# A helical minibinder against TonB

The starting design is a 92-residue helical minibinder directed at TonB, a bacterial energy transducer.

Starting binder: MLSREEIREKLEEKAEEILEENGSDQDFDEAIEILGELVKEAMGEYELDIDAAQILMNFVVQFVMENDEFDEEVLEEFVENFLDELEEVLNQ

Target: MPPRSDASHLNNPAPAYPALSRRLSEQGQVLLNVYILANGAVGEINLRRSSGYPRLDEAAMAAVQRWRYLPARRGGEPIPFWYVQPIIFALNR

In silico complex, binder last:
């Protein structure tokens, strides 16, 4: 069973939108590979798909580094697992 | 605001385009990008905030990662579950 995608239900704060990116209207989606440990902590992060803007990619990785997840389970036991985490940067708010 | 049935029709049309263009032999990252276009369309139609859009995008990624192959039955399940998630975020 993969990890649960409810990281946001753990009140994980969204990445800070970099000020220069907001000024330049840079938007996009980042996909991150996140190694979620059995205790729900983030162990490793690497960039799976760039948004096309390095500032957005770096903001996403910095924020997710501090997130907590519900870990994956096998037979009811929590296990570490690689998860794909999307992060959206959009200026419609 | 569009009704649930009107949104279903838009989603079904987009899903059929994805199948016709890519078939069932899709790269998962590309599928995430293509189905993520539905989230962007919902943002425009319903003026969703970023938090709601993020919830829907998490659903898209999880669905793509849990399915090896996208046939008609799988995409029909996706559309129904996406509509349920969309209604839930709209009722918050």
């Amino acid at each position: 069973m993969p990890p649960r995608s409810d990281a946001s239900h753990l009140n994980n704060p969204a990445p800070a939108y970099p000020a220069l990116s907001r000024r330049l209207s840079e938007q996009g989606q980042v996909l991150l590979n996140v190694y979620i440990l059995a205790n729900g902590a983030v162990g490793e992060i690497n960039l799976r798909r760039s948004s096309g803007y390095p500032r957005l990619d770096e903001a996403a990785m910095a924020a997710v580094q501090r997130w907590r997840y519900l870990p994956a389970r096998r037979g009811g036991e929590p296990i570490p697992f690689w998860y794909v985490q999307p992060i959206i940067f959009a200026l419609n708010r | 605001m569009l009704s649930r049935e009107e949104i279903r029709e838009k989603l079904e049309e987009k899903a059929e385009e994805i199948l016709e263009e890519n078939g069932s032999d899709q790269d998962f990252d590309e599928a995430i990008e293509i189905l993520g276009e539905l989230v962007k369309e919902a943002m425009g139609e319903y003026e969703l905030d970023i938090d709601a859009a993020q919830i829907l995008m998490n659903f898209v990624v999880q669905f793509v990662m849990e399915n090896d192959e996208f046939d008609e039955e799988v995409l029909e399940e996706f559309v129904e579950n996406f509509l349920d998630e969309l209604e839930e975020v709209l009722n918050q």

Every structure and outcome here is a plausible estimate from computation, and none has been measured.

The binder lays its second and third helices against the target's β-strands. From helix 2, Asp29 and Glu33 form salt bridges with TonB's Arg48 and Arg49, while Ile32 rests on its Leu31. From helix 3, Met57 and Val61 cover the target's Pro86, and Gln54 hydrogen-bonds to the backbone of Pro86 and Ile88.

Each variant mutates the binder and is compared with the baseline, the best design so far.

## 1. Positions 32 and 57

Following mutation of isoleucine 32 to glutamate and methionine 57 to lysine, the complex shows greatly impaired predicted binding. Ile32 sits on the target's Leu31, and Met57 lies across its Gln29, Pro86 and Ile88. The variant has no reliable pose, plausibly because these largely nonpolar contacts accommodate charges poorly.

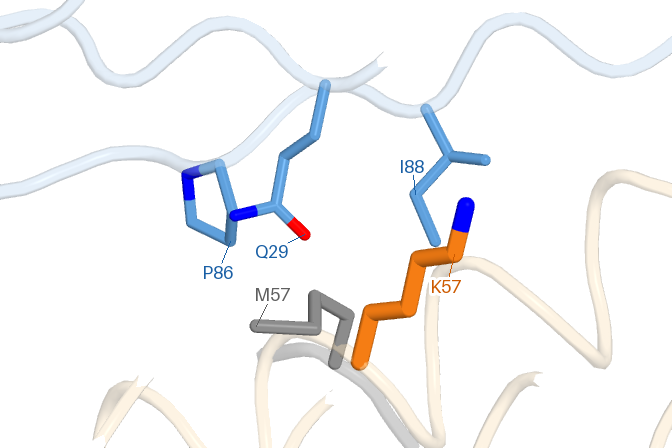
Methionine 57 to lysine, overlaid on the earlier pose near TonB's Gln29, Pro86 and Ile88, with the old side chain gray, the new orange and target residues blue. Here and below, any dashes link polar atoms that lie close in one sampled model; the text follows the consensus of the predictions, so the two can differ.

## 2. Positions 49 and 54

For aspartate 49 to asparagine with glutamine 54 to serine, computed binding is weaker, and the pose becomes uncertain. Asp49, in a loop, has no consistent target contact to lose. The likelier cause is Ser54, probably too short to reach the target backbone as glutamine does.

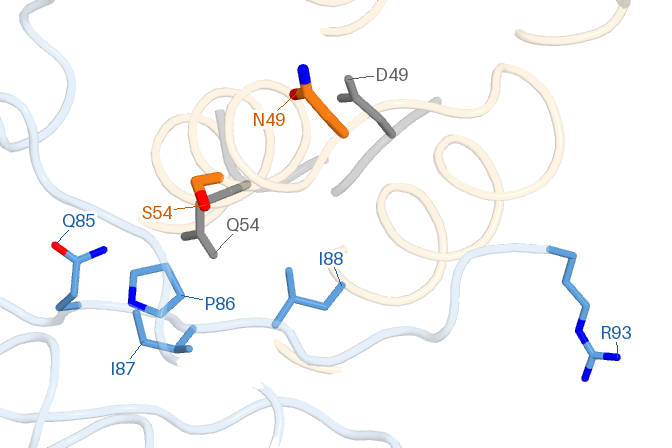
Glutamine 54 to serine and aspartate 49 to asparagine, with TonB's Gln85 to Ile88 and Arg93.

## 3. Positions 40 and 81

Between the baseline and the variant taking lysine 40 to phenylalanine and asparagine 81 to arginine, the better predicted binder is the variant. Lys40 has no stable contact, whereas the phenyl ring lies against the target's Gly28, Gln29 and Ile88; glycine, lacking a side chain, leaves room for a flat ring. The backbone of binder Leu48 also gains a hydrogen bond to TonB's Asn92. Position 81, on helix 4, makes no steady contact either way, though an indirect contribution is possible. Both mutations enter the baseline.

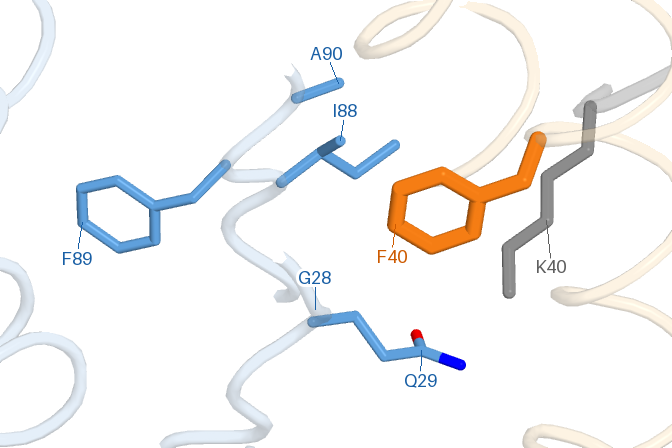
Lysine 40 to phenylalanine, with TonB's Gly28, Gln29 and Ile88 to Ala90.

## 4. Positions 40 and 57

What phenylalanine 40 to lysine and methionine 57 to alanine produce is essentially unaltered predicted binding. The ring's contacts vanish, and Ala57 still meets the target's Pro86 and Ile88 but no longer Gln29. The contacts do not explain why these losses cost so little, which cautions against crediting Phe40 alone for the previous gain. The baseline stays.

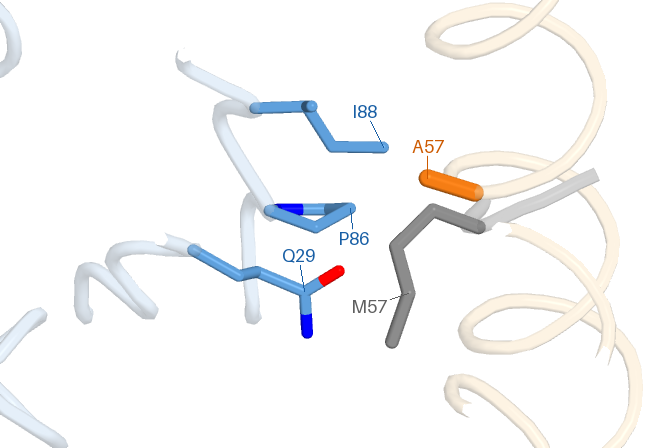
Methionine 57 to alanine, with TonB's Gln29, Pro86 and Ile88.

## 5. Positions 43 and 50

Modeling suggests that, with methionine 43 to valine and isoleucine 50 to aspartate, the binder gains affinity. Val43 keeps the contact with TonB's Ala90 and adds Asn92. Ile50 only grazes Ala90, whereas Asp50 forms a salt bridge with the target's Arg22, so an acid seems well placed here. The binder's Val39, Phe40 and Gln54 also pick up the target's Ile88, Gln27 and Ile87, respectively. Both mutations are carried forward.

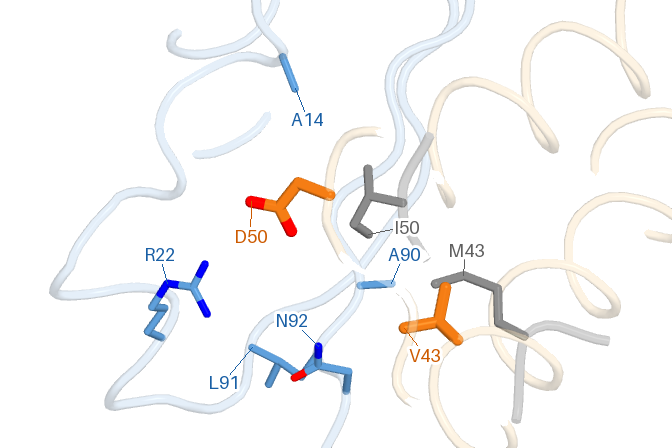
Methionine 43 to valine and isoleucine 50 to aspartate, with TonB's Ala14, Arg22 and Ala90 to Asn92.

## 6. Positions 40 and 43

After phenylalanine 40 to histidine and valine 43 to leucine, the modeled complex shows severely impaired binding, with no dependable pose. The original residues both contact the target's Ala90. A more polar ring beside a longer side chain may spoil their joint fit.

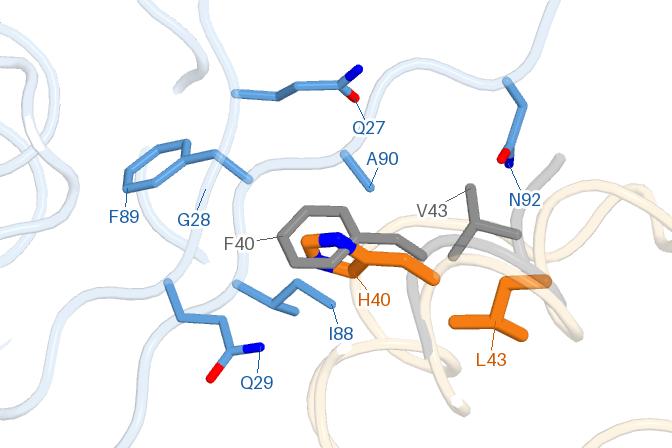
Phenylalanine 40 to histidine and valine 43 to leucine, with TonB's Gln27 to Gln29, Ile88 to Ala90 and Asn92.

## 7. Positions 40 and 50

Reverting phenylalanine 40 to lysine and aspartate 50 to isoleucine gives weaker computed binding. Lys40 retains only the target's Gln27, giving up Gly28, Ile88 and Ala90. Ile50 finds TonB's Ala14 but cannot pair with Arg22. Since Lys40 is tolerated in variant 4, the lost salt bridge may matter more.

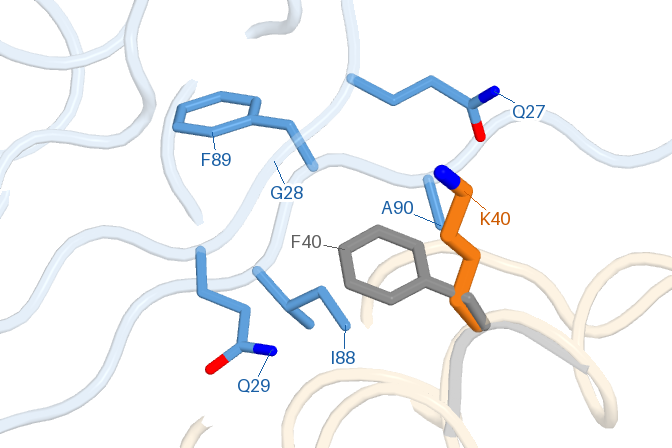
Phenylalanine 40 to lysine, with TonB's Gln27 to Gln29 and Ile88 to Ala90.

## 8. Positions 33 and 54

Between the baseline and the variant taking glutamate 33 to lysine and glutamine 54 to glutamate, the better predicted binder is the baseline. Lys33 replaces a salt bridge to the target's Arg49 with a like charge that scarcely reaches it. Glu54 keeps the hydrogen bond to TonB's Ile88 backbone but loses Pro86. That makes chemical sense: proline's backbone offers only an acceptor, and a carboxylate has no hydrogen to donate.

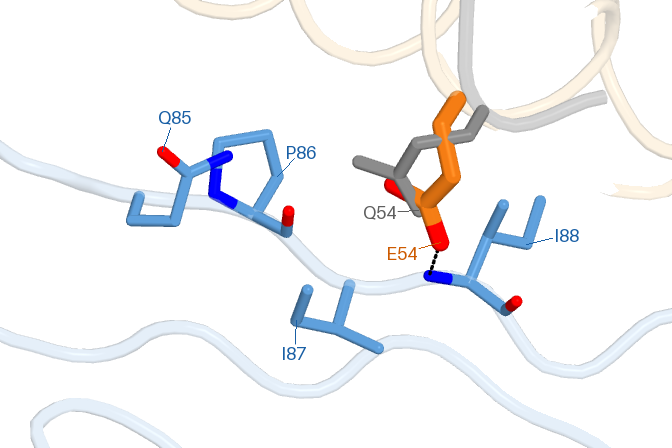
Glutamine 54 to glutamate, with TonB's Gln85 to Ile88.

## 9. Positions 40 and 47

Phenylalanine 40 to histidine with glutamate 47 to serine leaves predicted binding about the same. His40 covers much the same target surface, Gly28, Ile88 and Ala90, exchanging Gln27 for Gln29. Loop position 47 only brushes TonB's Asn92 either way. Another flat ring thus seems acceptable, which casts suspicion on Leu43, or the combination, in variant 6. Neither mutation is kept.

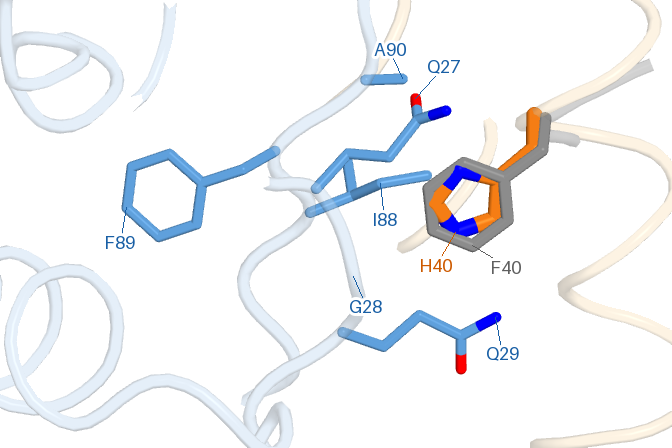
Phenylalanine 40 to histidine, with TonB's Gln27 to Gln29 and Ile88 to Ala90.

## 10. Positions 32 and 61

Modeling suggests that, with isoleucine 32 to glycine and valine 61 to serine, the binder loses much of its affinity, and no convincing pose emerges. Ile32 and Val61 cover the target's Leu31, Val84 and Pro86. Removing their bulk probably leaves this hydrophobic patch unfilled, and glycine may also loosen helix 2.

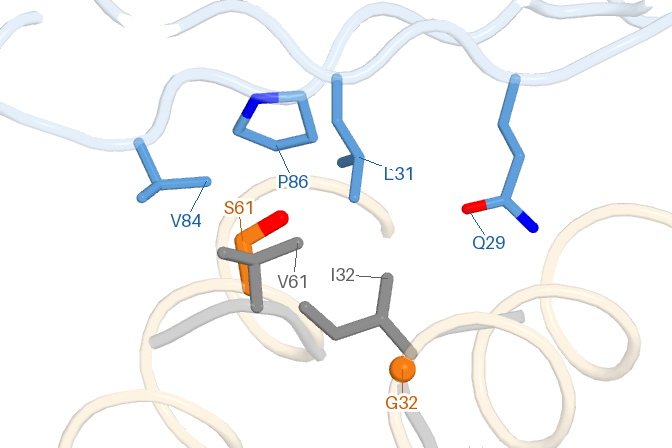
Valine 61 to serine and isoleucine 32 to glycine, overlaid on the earlier pose near TonB's Gln29, Leu31, Val84 and Pro86.

## 11. Positions 36 and 40

Following glycine 36 to leucine and phenylalanine 40 to threonine, predicted binding is badly impaired and the pose is unresolved. Gly36 just skims the target's Gln29, so leucine may wedge the helix away. Threonine, one turn along, presumably cannot match the ring's coverage.

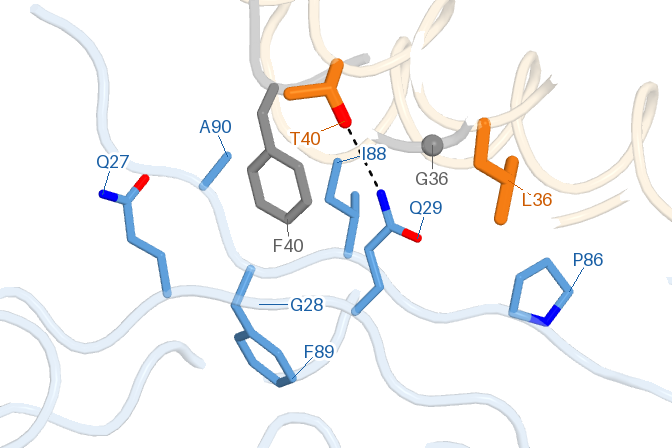
Phenylalanine 40 to threonine and glycine 36 to leucine, with TonB's Gln27 to Gln29, Pro86 and Ile88 to Ala90.

## 12. Positions 50 and 54

For aspartate 50 to glutamine with glutamine 54 to valine, computed binding is weaker. Gln50 gives up the Arg22 salt bridge to rest on the target's Tyr17 and hydrogen-bond to its Ile88 and Ala90 backbone. Val54's side chain cannot hydrogen-bond and makes only glancing contacts. New packing elsewhere, including binder Phe28 on TonB's Val84, apparently does not compensate.

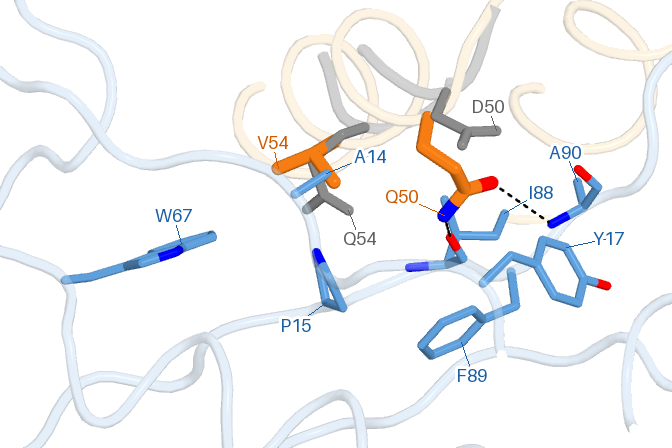
Aspartate 50 to glutamine and glutamine 54 to valine, with TonB's Ala14, Pro15, Tyr17, Trp67 and Ile88 to Ala90.

## 13. Positions 33 and 49

Between the baseline and the variant taking glutamate 33 to glutamine and aspartate 49 to asparagine, neither is clearly the better predicted binder. Gln33 holds the target's Arg49 by a hydrogen bond, which seems an adequate substitute for the salt bridge. Binder position 49 stays at the fringe of TonB's Asn92, and its tolerance of asparagine points again to Ser54 in variant 2. The baseline stands.

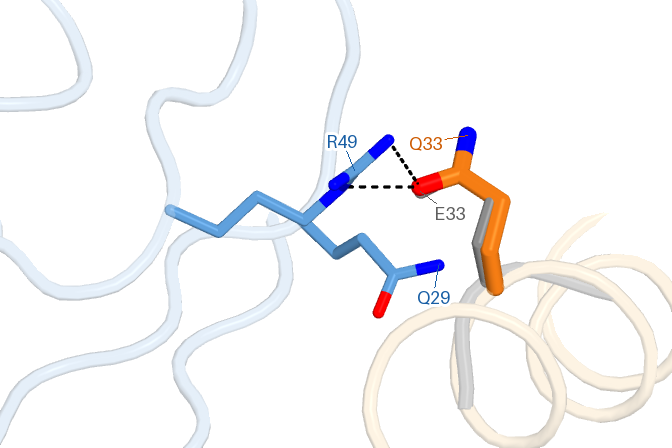
Glutamate 33 to glutamine, with TonB's Gln29 and Arg49.

## 14. Positions 40 and 53

What phenylalanine 40 to lysine and alanine 53 to tyrosine produce is weaker modeled binding, in a different pose. Ala53 lightly touches the target's Ile88, whereas Tyr53 lies against Ala90, Leu91 and Asn92, and Lys40 has no lasting contact. The tyrosine may be too large for the original arrangement.

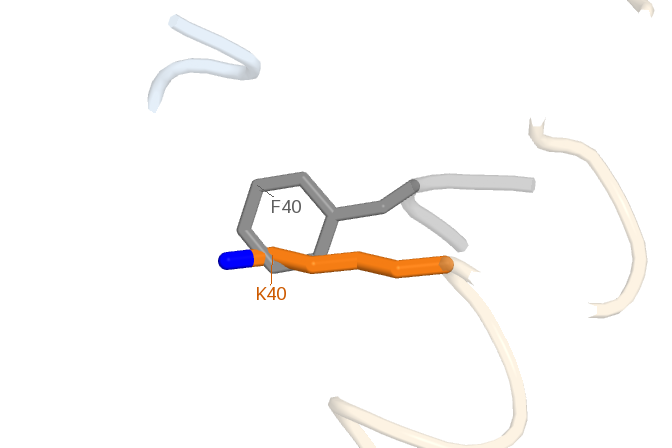
Phenylalanine 40 to lysine, with the old binder overlaid on the new pose and no target residue near enough to draw.

## 15. Positions 39 and 49

Modeling suggests that, with valine 39 to alanine and aspartate 49 to glutamate, the binder loses affinity sharply and has no trustworthy pose. Val39 leans on the target's Ile88, which alanine may fail to reach, while binder Asp49 is peripheral. These modest contacts do not fully explain so large a drop.

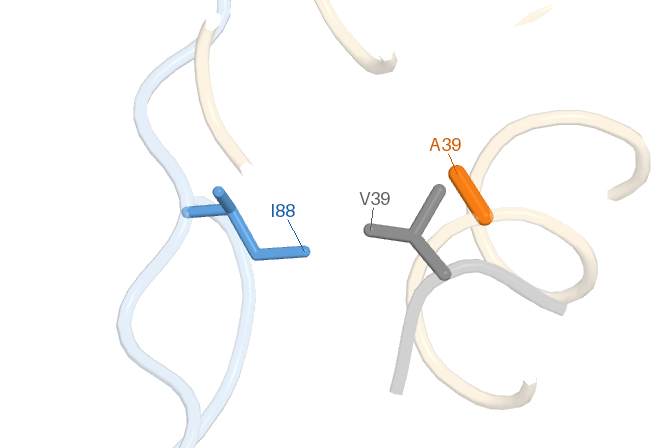
Valine 39 to alanine, with TonB's Ile88.

## 16. Positions 57 and 61

After methionine 57 to tyrosine and valine 61 to tryptophan, the complex shows greatly impaired predicted binding, without a credible pose. Both original side chains already sit against the target's Pro86, so large aromatics probably prevent helix 3 from seating.

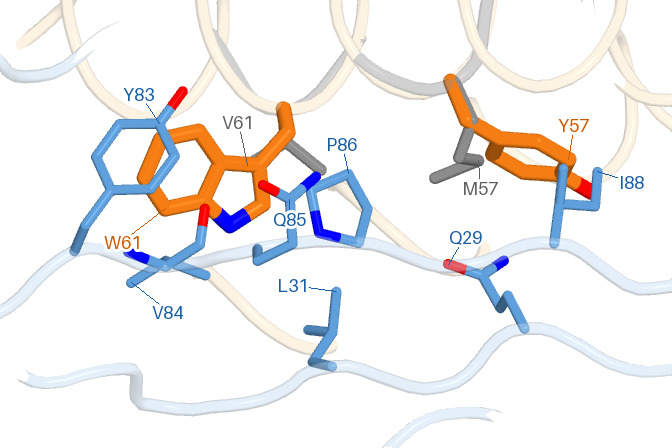
Valine 61 to tryptophan and methionine 57 to tyrosine, overlaid on the earlier pose near TonB's Gln29, Leu31, Tyr83 to Pro86 and Ile88.

## 17. Positions 51 and 69

For aspartate 51 to asparagine with glutamate 69 to lysine, computed binding is tighter. Asp51 hardly meets the target's Ala14, whereas Asn51 hydrogen-bonds to its backbone, perhaps because the amide can donate. Loop position 69 has no regular contact before or after, though the charge reversal could contribute. The binder's Phe28, Gln54 and Met65 gain packing on TonB's Val84, Trp67 and Tyr83, respectively, while Ile32 leaves Leu31. Both mutations are kept.

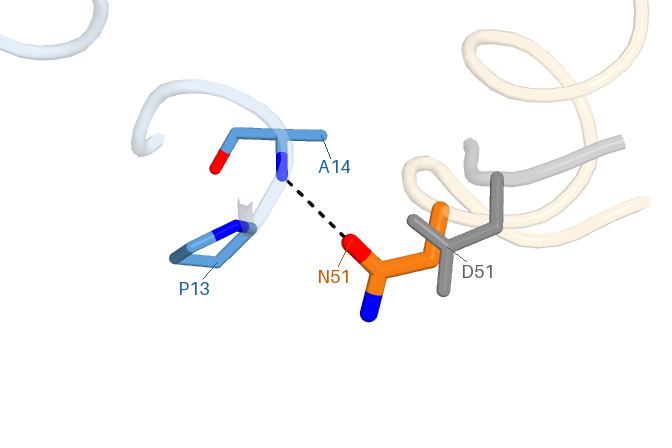
Aspartate 51 to asparagine, with TonB's Pro13 and Ala14.

## What TonB wants from a binder

Variant 17 is the best design overall, with a confidently modeled interface and far better predicted binding than the start. It carries the mutations to Phe40, Val43, Asp50, Asn51, Lys69 and Arg81.

Final binder: MLSREEIREKLEEKAEEILEENGSDQDFDEAIEILGELVFEAVGEYELDDNAAQILMNFVVQFVMENDKFDEEVLEEFVERFLDELEEVLNQ

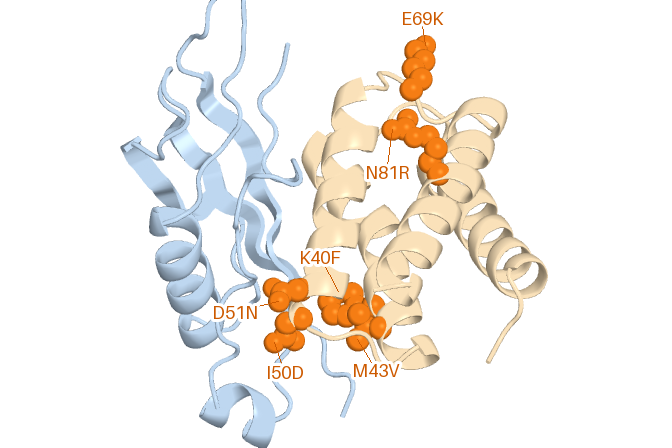
The final complex, with TonB pale blue, the binder pale orange and side chains that differ from the start as orange spheres.

Because the mutations come in pairs, preferences at single positions are inferences. The predictions favor moderately sized nonpolar side chains at binder positions 32, 39, 57 and 61, over the target's Pro86 and Ile88, although alanine is tolerated at 57. They favor valine at 43 and a flat ring at 40, against TonB's Gly28, though the ring is not always needed.

Among the polar contacts, they favor glutamine at 54 and asparagine at 51 to engage the target backbone, aspartate at 50 for TonB's Arg22, and glutamate or glutamine at 33 for its Arg49. Binder Asp29 pairs with the target's Arg48 in both the starting and final designs but is untested.

The changes to avoid, on these predictions, are charges at 32 and 57, stripping down 32 and 61, a positive charge at 33, replacing Gln54, and added bulk at 36, 43, 53, 57 or 61, where the helices appear to have little room to spare.